User: How can a small protein grip a surface where greasy side chains lie beside acidic ones, which are costly to pull out of water? The target is a carrier domain-containing protein from Streptomyces, and the binder is an 89-residue minibinder.

Target: MHSDRSGHVGPWEQRFEDLVLGVLPQHSRHAPLDPALDLKTAGLDSMATVELLVRLEEAYGVDFPDATLSGETFATPAALWRVLAAQRADDAVTSEGEPTCAS

Starting binder: NNNNGLSKKEVITIMEVYADILEKDFKKGDLKAMRKDIDELLDIVEKYGMPDNLRKFLGWFKRAVEREDIKMAGKNVKAFKLYLKLERQ

Folding the sequences together gives this model.
């Protein structure tokens, strides 16, 4: 495994990192986004989590099933990315063509 | 949390009941019922002093229902259910 682009540590692309940092308070926006960061302690309150959900669904063209939505899903960036990446794979299989996943 | 002697957990439980009603009304396409459900939730938010950003969210939710924005109304049902799960922790 390797990265051709510096600027983030997790397995995700830069767009995911930008979206997560974008809903955090300014004092918590520290790049690179730590995969193990406790998002609640960093300032991801319940409404910021809801905003992040909507932004991720729009940016990646996914529809998170209710069963995947829990506090555990949003506990850390790694947990969130795992669920998002799994949902992207499922939606790509069931949705033909070009989903609106971002670059 | 001293408004009426209800704990945060009890208020969340009441709102979870309304979330279930909202979801049923959404699946039936009953937008008038959804508006009523959201109004009752707004009353709960004011009565129990819930966070102002929740009140703002419910206002946006009601607006989407009034505009008959079905896609956004559905997203807001899901978002509200997530909010309640997070607040229950």
């Amino acid at each position: 495994m390797h990265s051709d682009r510096s600027g983030h540590v997790g397995p995700w692309e830069q767009r995911f990192e930008d979206l997560v940092l974008g809903v955090l308070p300014q004092h918590s926006r520290h790049a690179p986004l730590d995969p193990a960061l406790d998002l609640k302690t960093a300032g991801l309150d319940s409404m910021a989590t809801v905003e992040l959900l909507v932004r991720l669904e729009e940016a990646y063209g996914v529809d998170f099933p209710d069963a995947t939505l829990s506090g555990e899903t949003f506990a850390t960036p790694a947990a969130l990315w795992r669920v998002l990446a799994a949902q992207r794979a499922d939606d790509a299989v069931t949705s033909e063509g070009e989903p609106t996943c971002a670059s | 949390n001293n408004n009426n002697g209800l704990s945060k957990k009890e208020v969340i439980t009441i709102m979870e009941v309304y979330a279930d009603i909202l979801e049923k009304d959404f699946k039936k396409g009953d937008l008038k019922a959804m508006r009523k459900d959201i109004d009752e939730l707004l009353d709960i938010v004011e009565k129990y002093g819930m966070p102002d950003n929740l009140r703002k969210f419910l206002g946006w939710f009601k607006r989407a229902v009034e505009r008959e924005d079905i896609k956004m109304a559905g997203k807001n049902v899901k978002a509200f259910k997530l909010y309640l799960k997070l607040e229950r922790q």

Reply: In general, it must cover the nonpolar surface while giving buried polar groups suitable partners. Here, all structures and effects on binding come from computational prediction, not laboratory measurement. Each design makes substitutions in the best binder so far, the incumbent, and is compared with it.

User: Binder E87, in helix 4, rests against target S46 and hydrogen-bonds to it. Describe the change in predicted affinity from E87P.

Reply: Predicted affinity falls sharply, and no reliable bound arrangement emerges. Proline cannot make that side-chain hydrogen bond and may also distort the end of the helix.

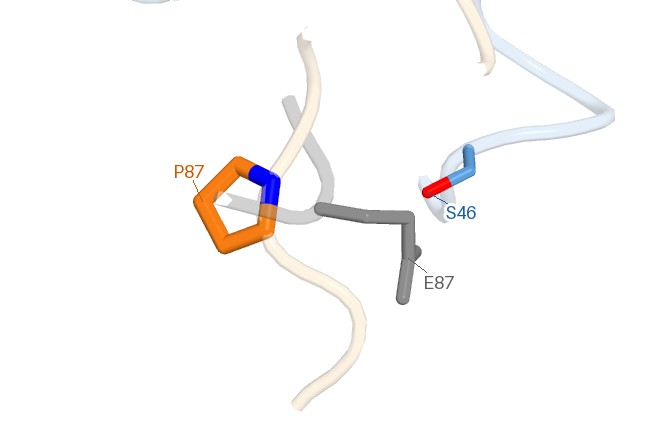
E87P is shown near target S46, with the old side chain gray, the new one orange and target residues blue. In every panel, a dashed line is a polar contact in that particular model; the text goes by what most predictions agree on, which may be fewer bonds.

User: In helix 4, binder K78 forms salt bridges with target E57 and D63, hydrogen-bonds to the target's F64 backbone and touches its L69. Binder K85 hydrogen-bonds to that leucine's backbone. Is K78T+K85Q worse at binding than the incumbent?

Reply: Yes, it is predicted to be far worse, and its placement is uncertain. Removing positive charge beside an acidic patch may hurt, but neither substitution can be blamed alone.

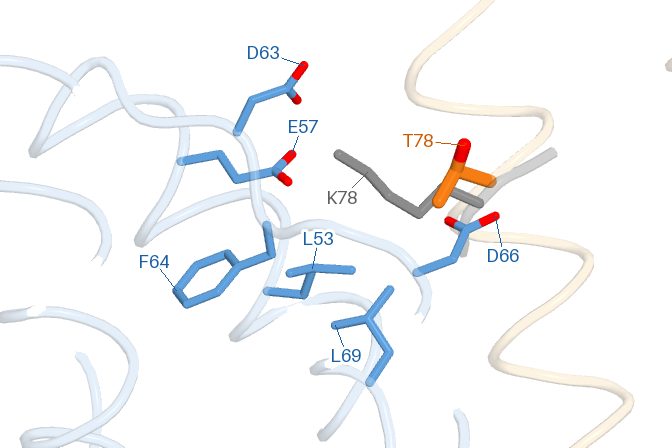
K78T is shown with target E57, D63, F64 and L69.

User: Binder L82, in helix 4, lies against target L69 and F74. Classify L82A as affinity-enhancing, affinity-reducing or neutral.

Reply: Strongly affinity-reducing, by prediction. Alanine keeps target L69 but misses F74, and binder K78 loses its links to target D63 and F64. Binder E23 no longer sits near the like-charged target D66, but the small side chain probably leaves a gap that outweighs this relief.

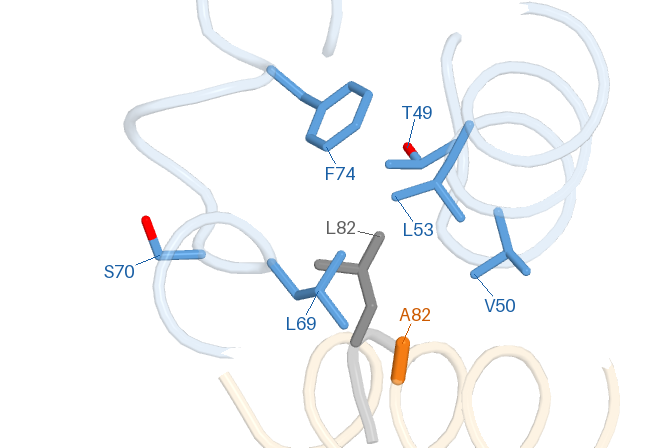
L82A is shown with target V50, L69 and F74.

User: What happens to predicted affinity with K78F, which replaces the lysine contacting target E57, D63, F64 and L69?

Reply: It drops steeply, and the binder has no dependable docking position. A phenyl ring offers neither charge nor a hydrogen-bond donor, which likely suits this polar patch poorly.

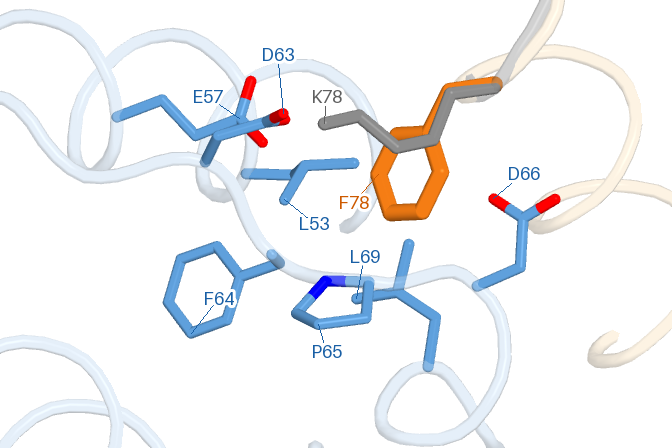
K78F is laid onto the earlier design's pose, near target E57, D63, F64 and L69.

User: Binder Y83, in helix 4, sits against target S46 and M47. Does Y83F bind worse than the incumbent?

Reply: Yes, modelled binding is weaker. The ring still meets target S46 but loses M47. Since only the hydroxyl is removed, that group may help position the ring.

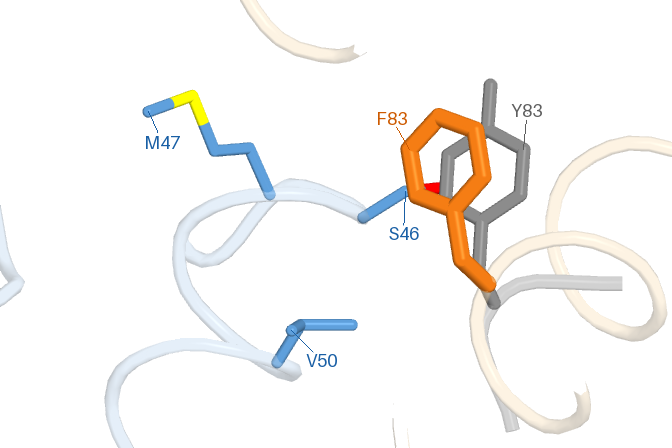
Y83F is shown with target S46, M47 and V50.

User: How would you classify Y83H, at the same contact with target S46 and M47?

Reply: As strongly affinity-reducing in the prediction, with no trustworthy bound geometry. Histidine is smaller and more polar, so it may cover this surface less well.

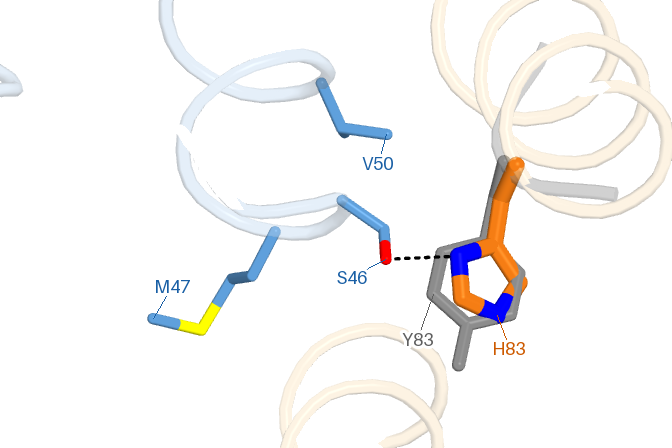
Y83H is shown beside target S46, M47 and V50.

User: Describe the effect of K78I on affinity. The lysine pairs with target E57 and D63 and also contacts F64 and L69.

Reply: Predicted affinity falls a long way. Isoleucine only grazes target F64 and L69, and a new salt bridge from binder K75 to target D63 does not compensate. Position 78 seems to need reach and a polar tip.

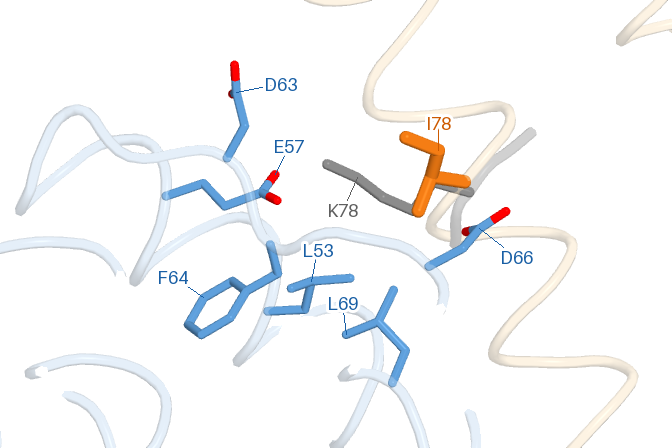
K78I is shown with target E57, D63, F64 and L69.

User: Y83E replaces the ring lying against target S46 and M47 with an acid. Is it worse than the incumbent?

Reply: Yes, computed binding is much worse, and the complex is too uncertain to assign contacts. Losing the ring and adding negative charge near an acidic target could both contribute.

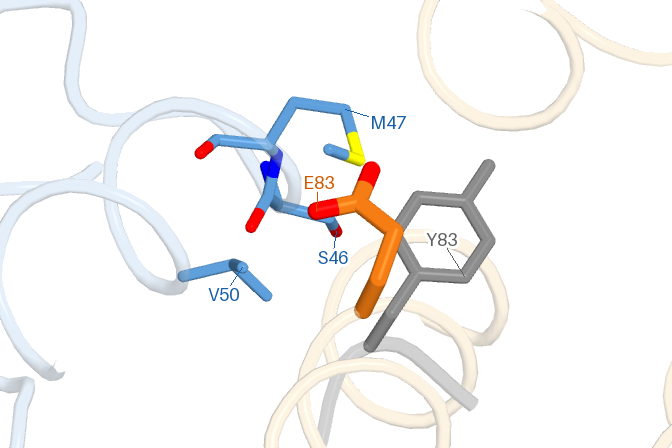
Y83E is laid onto the earlier design's pose, near target S46, M47 and V50.

User: In helix 3, binder N53 touches target M47. Is N53V enhancing, reducing or neutral?

Reply: It is predicted to reduce affinity. Valine still touches target M47, so the contacts don't explain the loss. Its branched, nonpolar side chain may fit this part of the helix poorly.

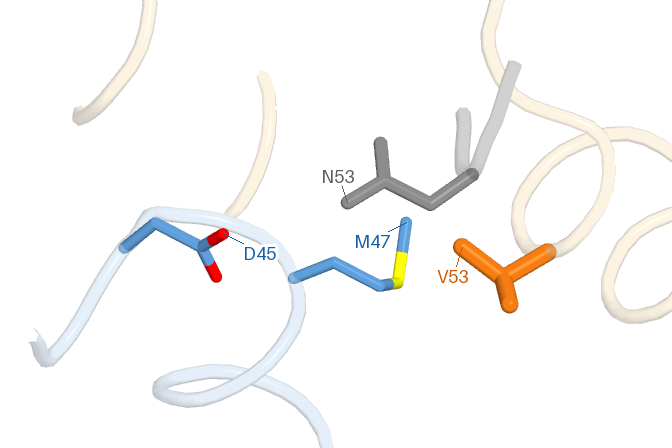
N53V is shown with target D45 and M47.

User: Binder F57, in helix 3, meets target M47, while binder L82 meets target L69 and F74. How does predicted affinity change with F57I+L82Y?

Reply: It falls heavily. I57 keeps target M47, while Y82 keeps target L69 but loses F74. Binder K56 and W60 now reach target M47, and W60 also meets target E51, so added contacts are no guarantee of improvement. The tyrosine hydroxyl may be unwelcome in a greasy pocket, though the two effects cannot be separated.

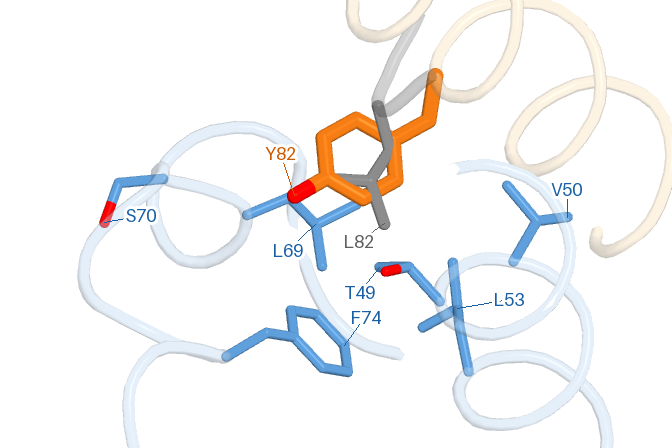
L82Y is shown with target V50, L69 and F74.

User: Binder N76, in helix 4, has no consistent contact with the target. Is N76Y worse than the incumbent?

Reply: No, it is predicted to bind better, and it replaces the starting binder as incumbent. Tyrosine makes no lasting contact either, so the interface offers no direct explanation. It might stabilize the helix, where asparagine is generally unfavorable.

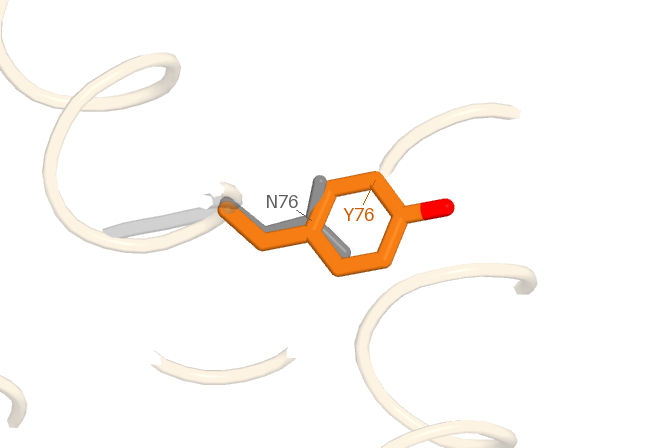
N76Y is shown with no target residue close enough to draw.

User: Classify N53S, which changes the asparagine touching target M47.

Reply: Affinity-enhancing in the prediction, so it joins N76Y in the incumbent. Serine keeps the contact with target M47. Given the valine result, a small polar residue may simply fit more comfortably here.

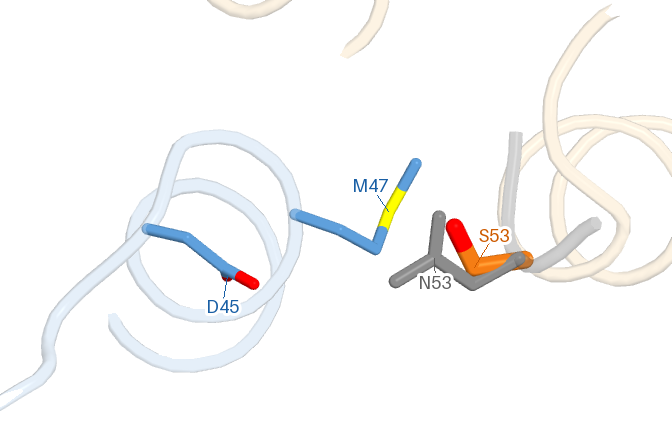
N53S is shown beside target D45 and M47.

User: Binder W60, in helix 3, has no stable target contact. Binder K75, in helix 4, forms a salt bridge with target E57 and leans on E58. Describe the effect of W60D+K75R.

Reply: Predicted affinity rises, and both substitutions are carried forward. R75 lies against target E57, hydrogen-bonds to the backbones of target E57 and V62, and forms a salt bridge with target D63. D60 sits near target E51, a potentially repulsive pairing.

Elsewhere, binder Y76 gains target V54 and binder Y83 gains target V50. The salt bridges from binder K78 to target D63 and binder K81 to target D66 disappear, as does the like-charge approach of binder E23 to target D66. Arginine's broad hydrogen-bonding group plausibly helps, but no design isolates either substitution.

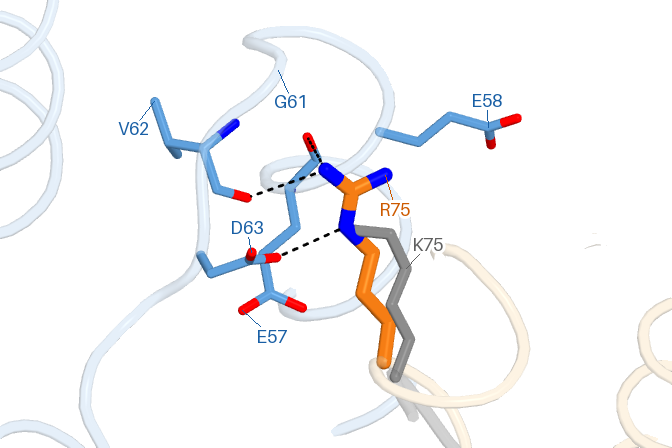
K75R is shown with target E57, E58, V62 and D63.

User: Binder K56, in helix 3, makes no persistent target contact. Is K56R worse than the incumbent?

Reply: No, their predicted binding is comparable, and the incumbent stays. Arginine finds no regular partner either, so keeping the charge probably changes little.

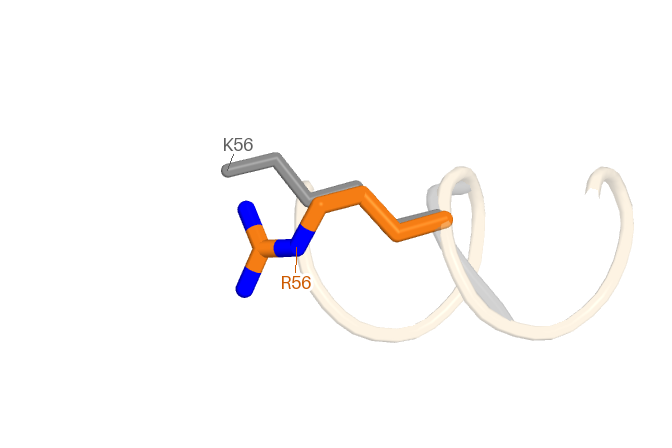
K56R is shown with no target residue near enough to draw.

User: In the incumbent, binder L82 contacts target V50 and L69. How would you classify L82F?

Reply: As affinity-enhancing by prediction, and it enters the incumbent. Phenylalanine keeps those contacts and adds target T49, S70 and F74, while binder K85 regains its hydrogen bond to the target's L69 backbone. A larger, wholly nonpolar side chain likely fills the pocket better, consistent with the poor showing of alanine and of the design containing tyrosine here.

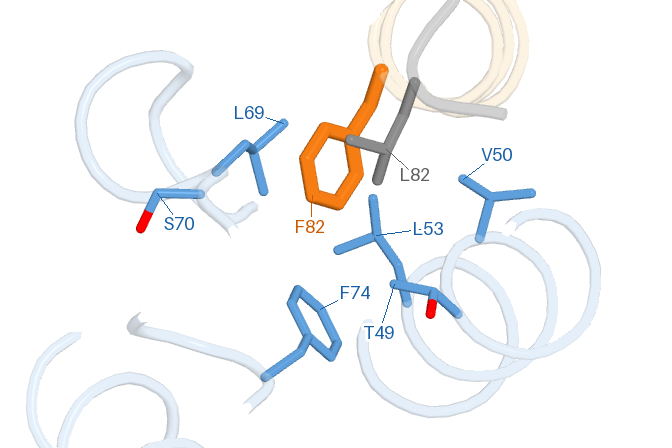
L82F is shown with target T49, V50, L69, S70 and F74.

User: Binder K78 now pairs with target E57, hydrogen-bonds to the target's F64 backbone and touches its L69. What does K78Q do to predicted affinity?

Reply: It holds steady, so lysine stays. Glutamine loses the salt bridge but keeps the target F64 and L69 interactions and adds a hydrogen bond to target D66. This suggests that a long hydrogen-bond donor matters more than charge, at least with binder R75 present. The threonine, phenylalanine and isoleucine designs lack that arginine, so the comparison is imperfect.

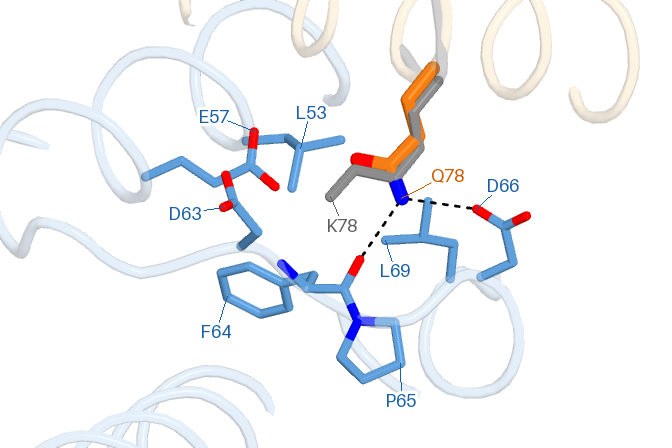
K78Q is shown with target E57, F64, D66 and L69.

User: Binder F26, in helix 1, has no sustained contact with the target. Does F26L bind worse than the incumbent?

Reply: No, the two are expected to bind about equally, and the substitution is not kept. Leucine also lacks a stable target partner, so this position probably contributes little to the interface.

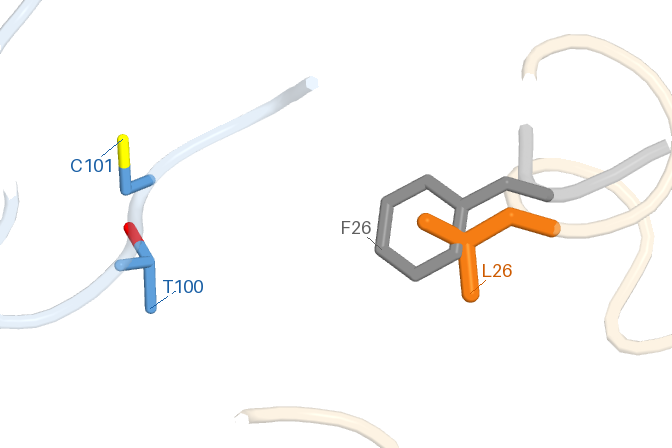
F26L is shown with target T100 and C101.

User: Binder M72, in helix 4, rests on target E58. Classify M72Y.

Reply: Affinity-reducing, according to the prediction, so methionine stays. Tyrosine only brushes target E58, perhaps because a rigid ring follows this surface less easily than a flexible chain.

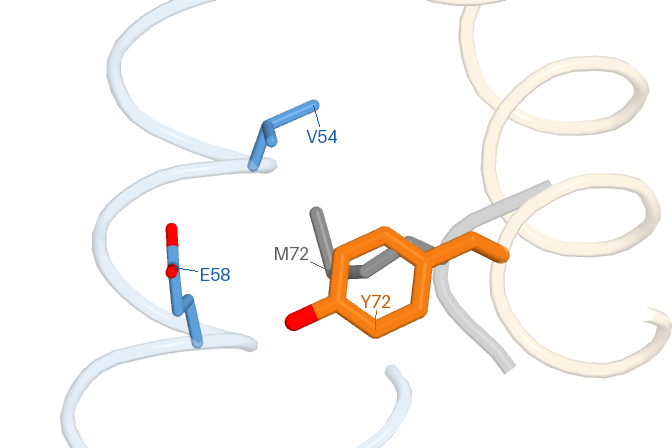
M72Y is shown with target V54 and E58.

User: Which design is best overall?

Reply: The incumbent carrying N53S+W60D+K75R+N76Y+L82F. It is predicted to bind far better than the starting binder, and its interface is modelled with confidence.

Final binder: NNNNGLSKKEVITIMEVYADILEKDFKKGDLKAMRKDIDELLDIVEKYGMPDSLRKFLGDFKRAVEREDIKMAGRYVKAFKFYLKLERQ

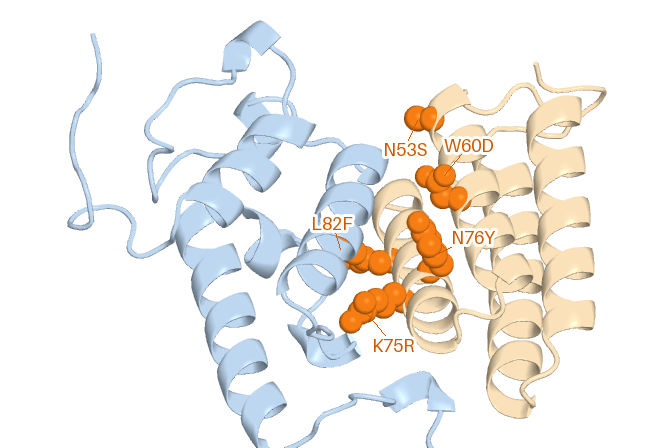
The whole final complex is shown with the target pale blue, the binder pale orange and side chains that differ from the start as orange spheres.

User: What does this target want from a binder?

Reply: The predictions favor an interface carried mainly by binder helix 4, with an aromatic center. That means phenylalanine at 82, in the pocket around target V50, L69 and F74, and tyrosine at 83, over target S46, M47 and V50.

Along the acidic edge, they favor long hydrogen-bond donors that reach the target's backbone: lysine or glutamine at binder position 78, and arginine at 75, though its evidence is shared with W60D. Serine at 53, methionine at 72 and tyrosine at 76 are also preferred. Binder E87 and K85 supply hydrogen bonds to target S46 and L69, respectively. Binder L54 and F57 cover target M47, and binder L86 covers target S46 and T49, although these nonpolar residues are never varied alone.

The predictions argue against proline at binder position 87, valine at 53, tyrosine at 72 and nonpolar residues at 78. They also disfavor replacing the tyrosine at 83, shrinking the side chain at 82 and, less certainly, adding a hydroxyl to its ring.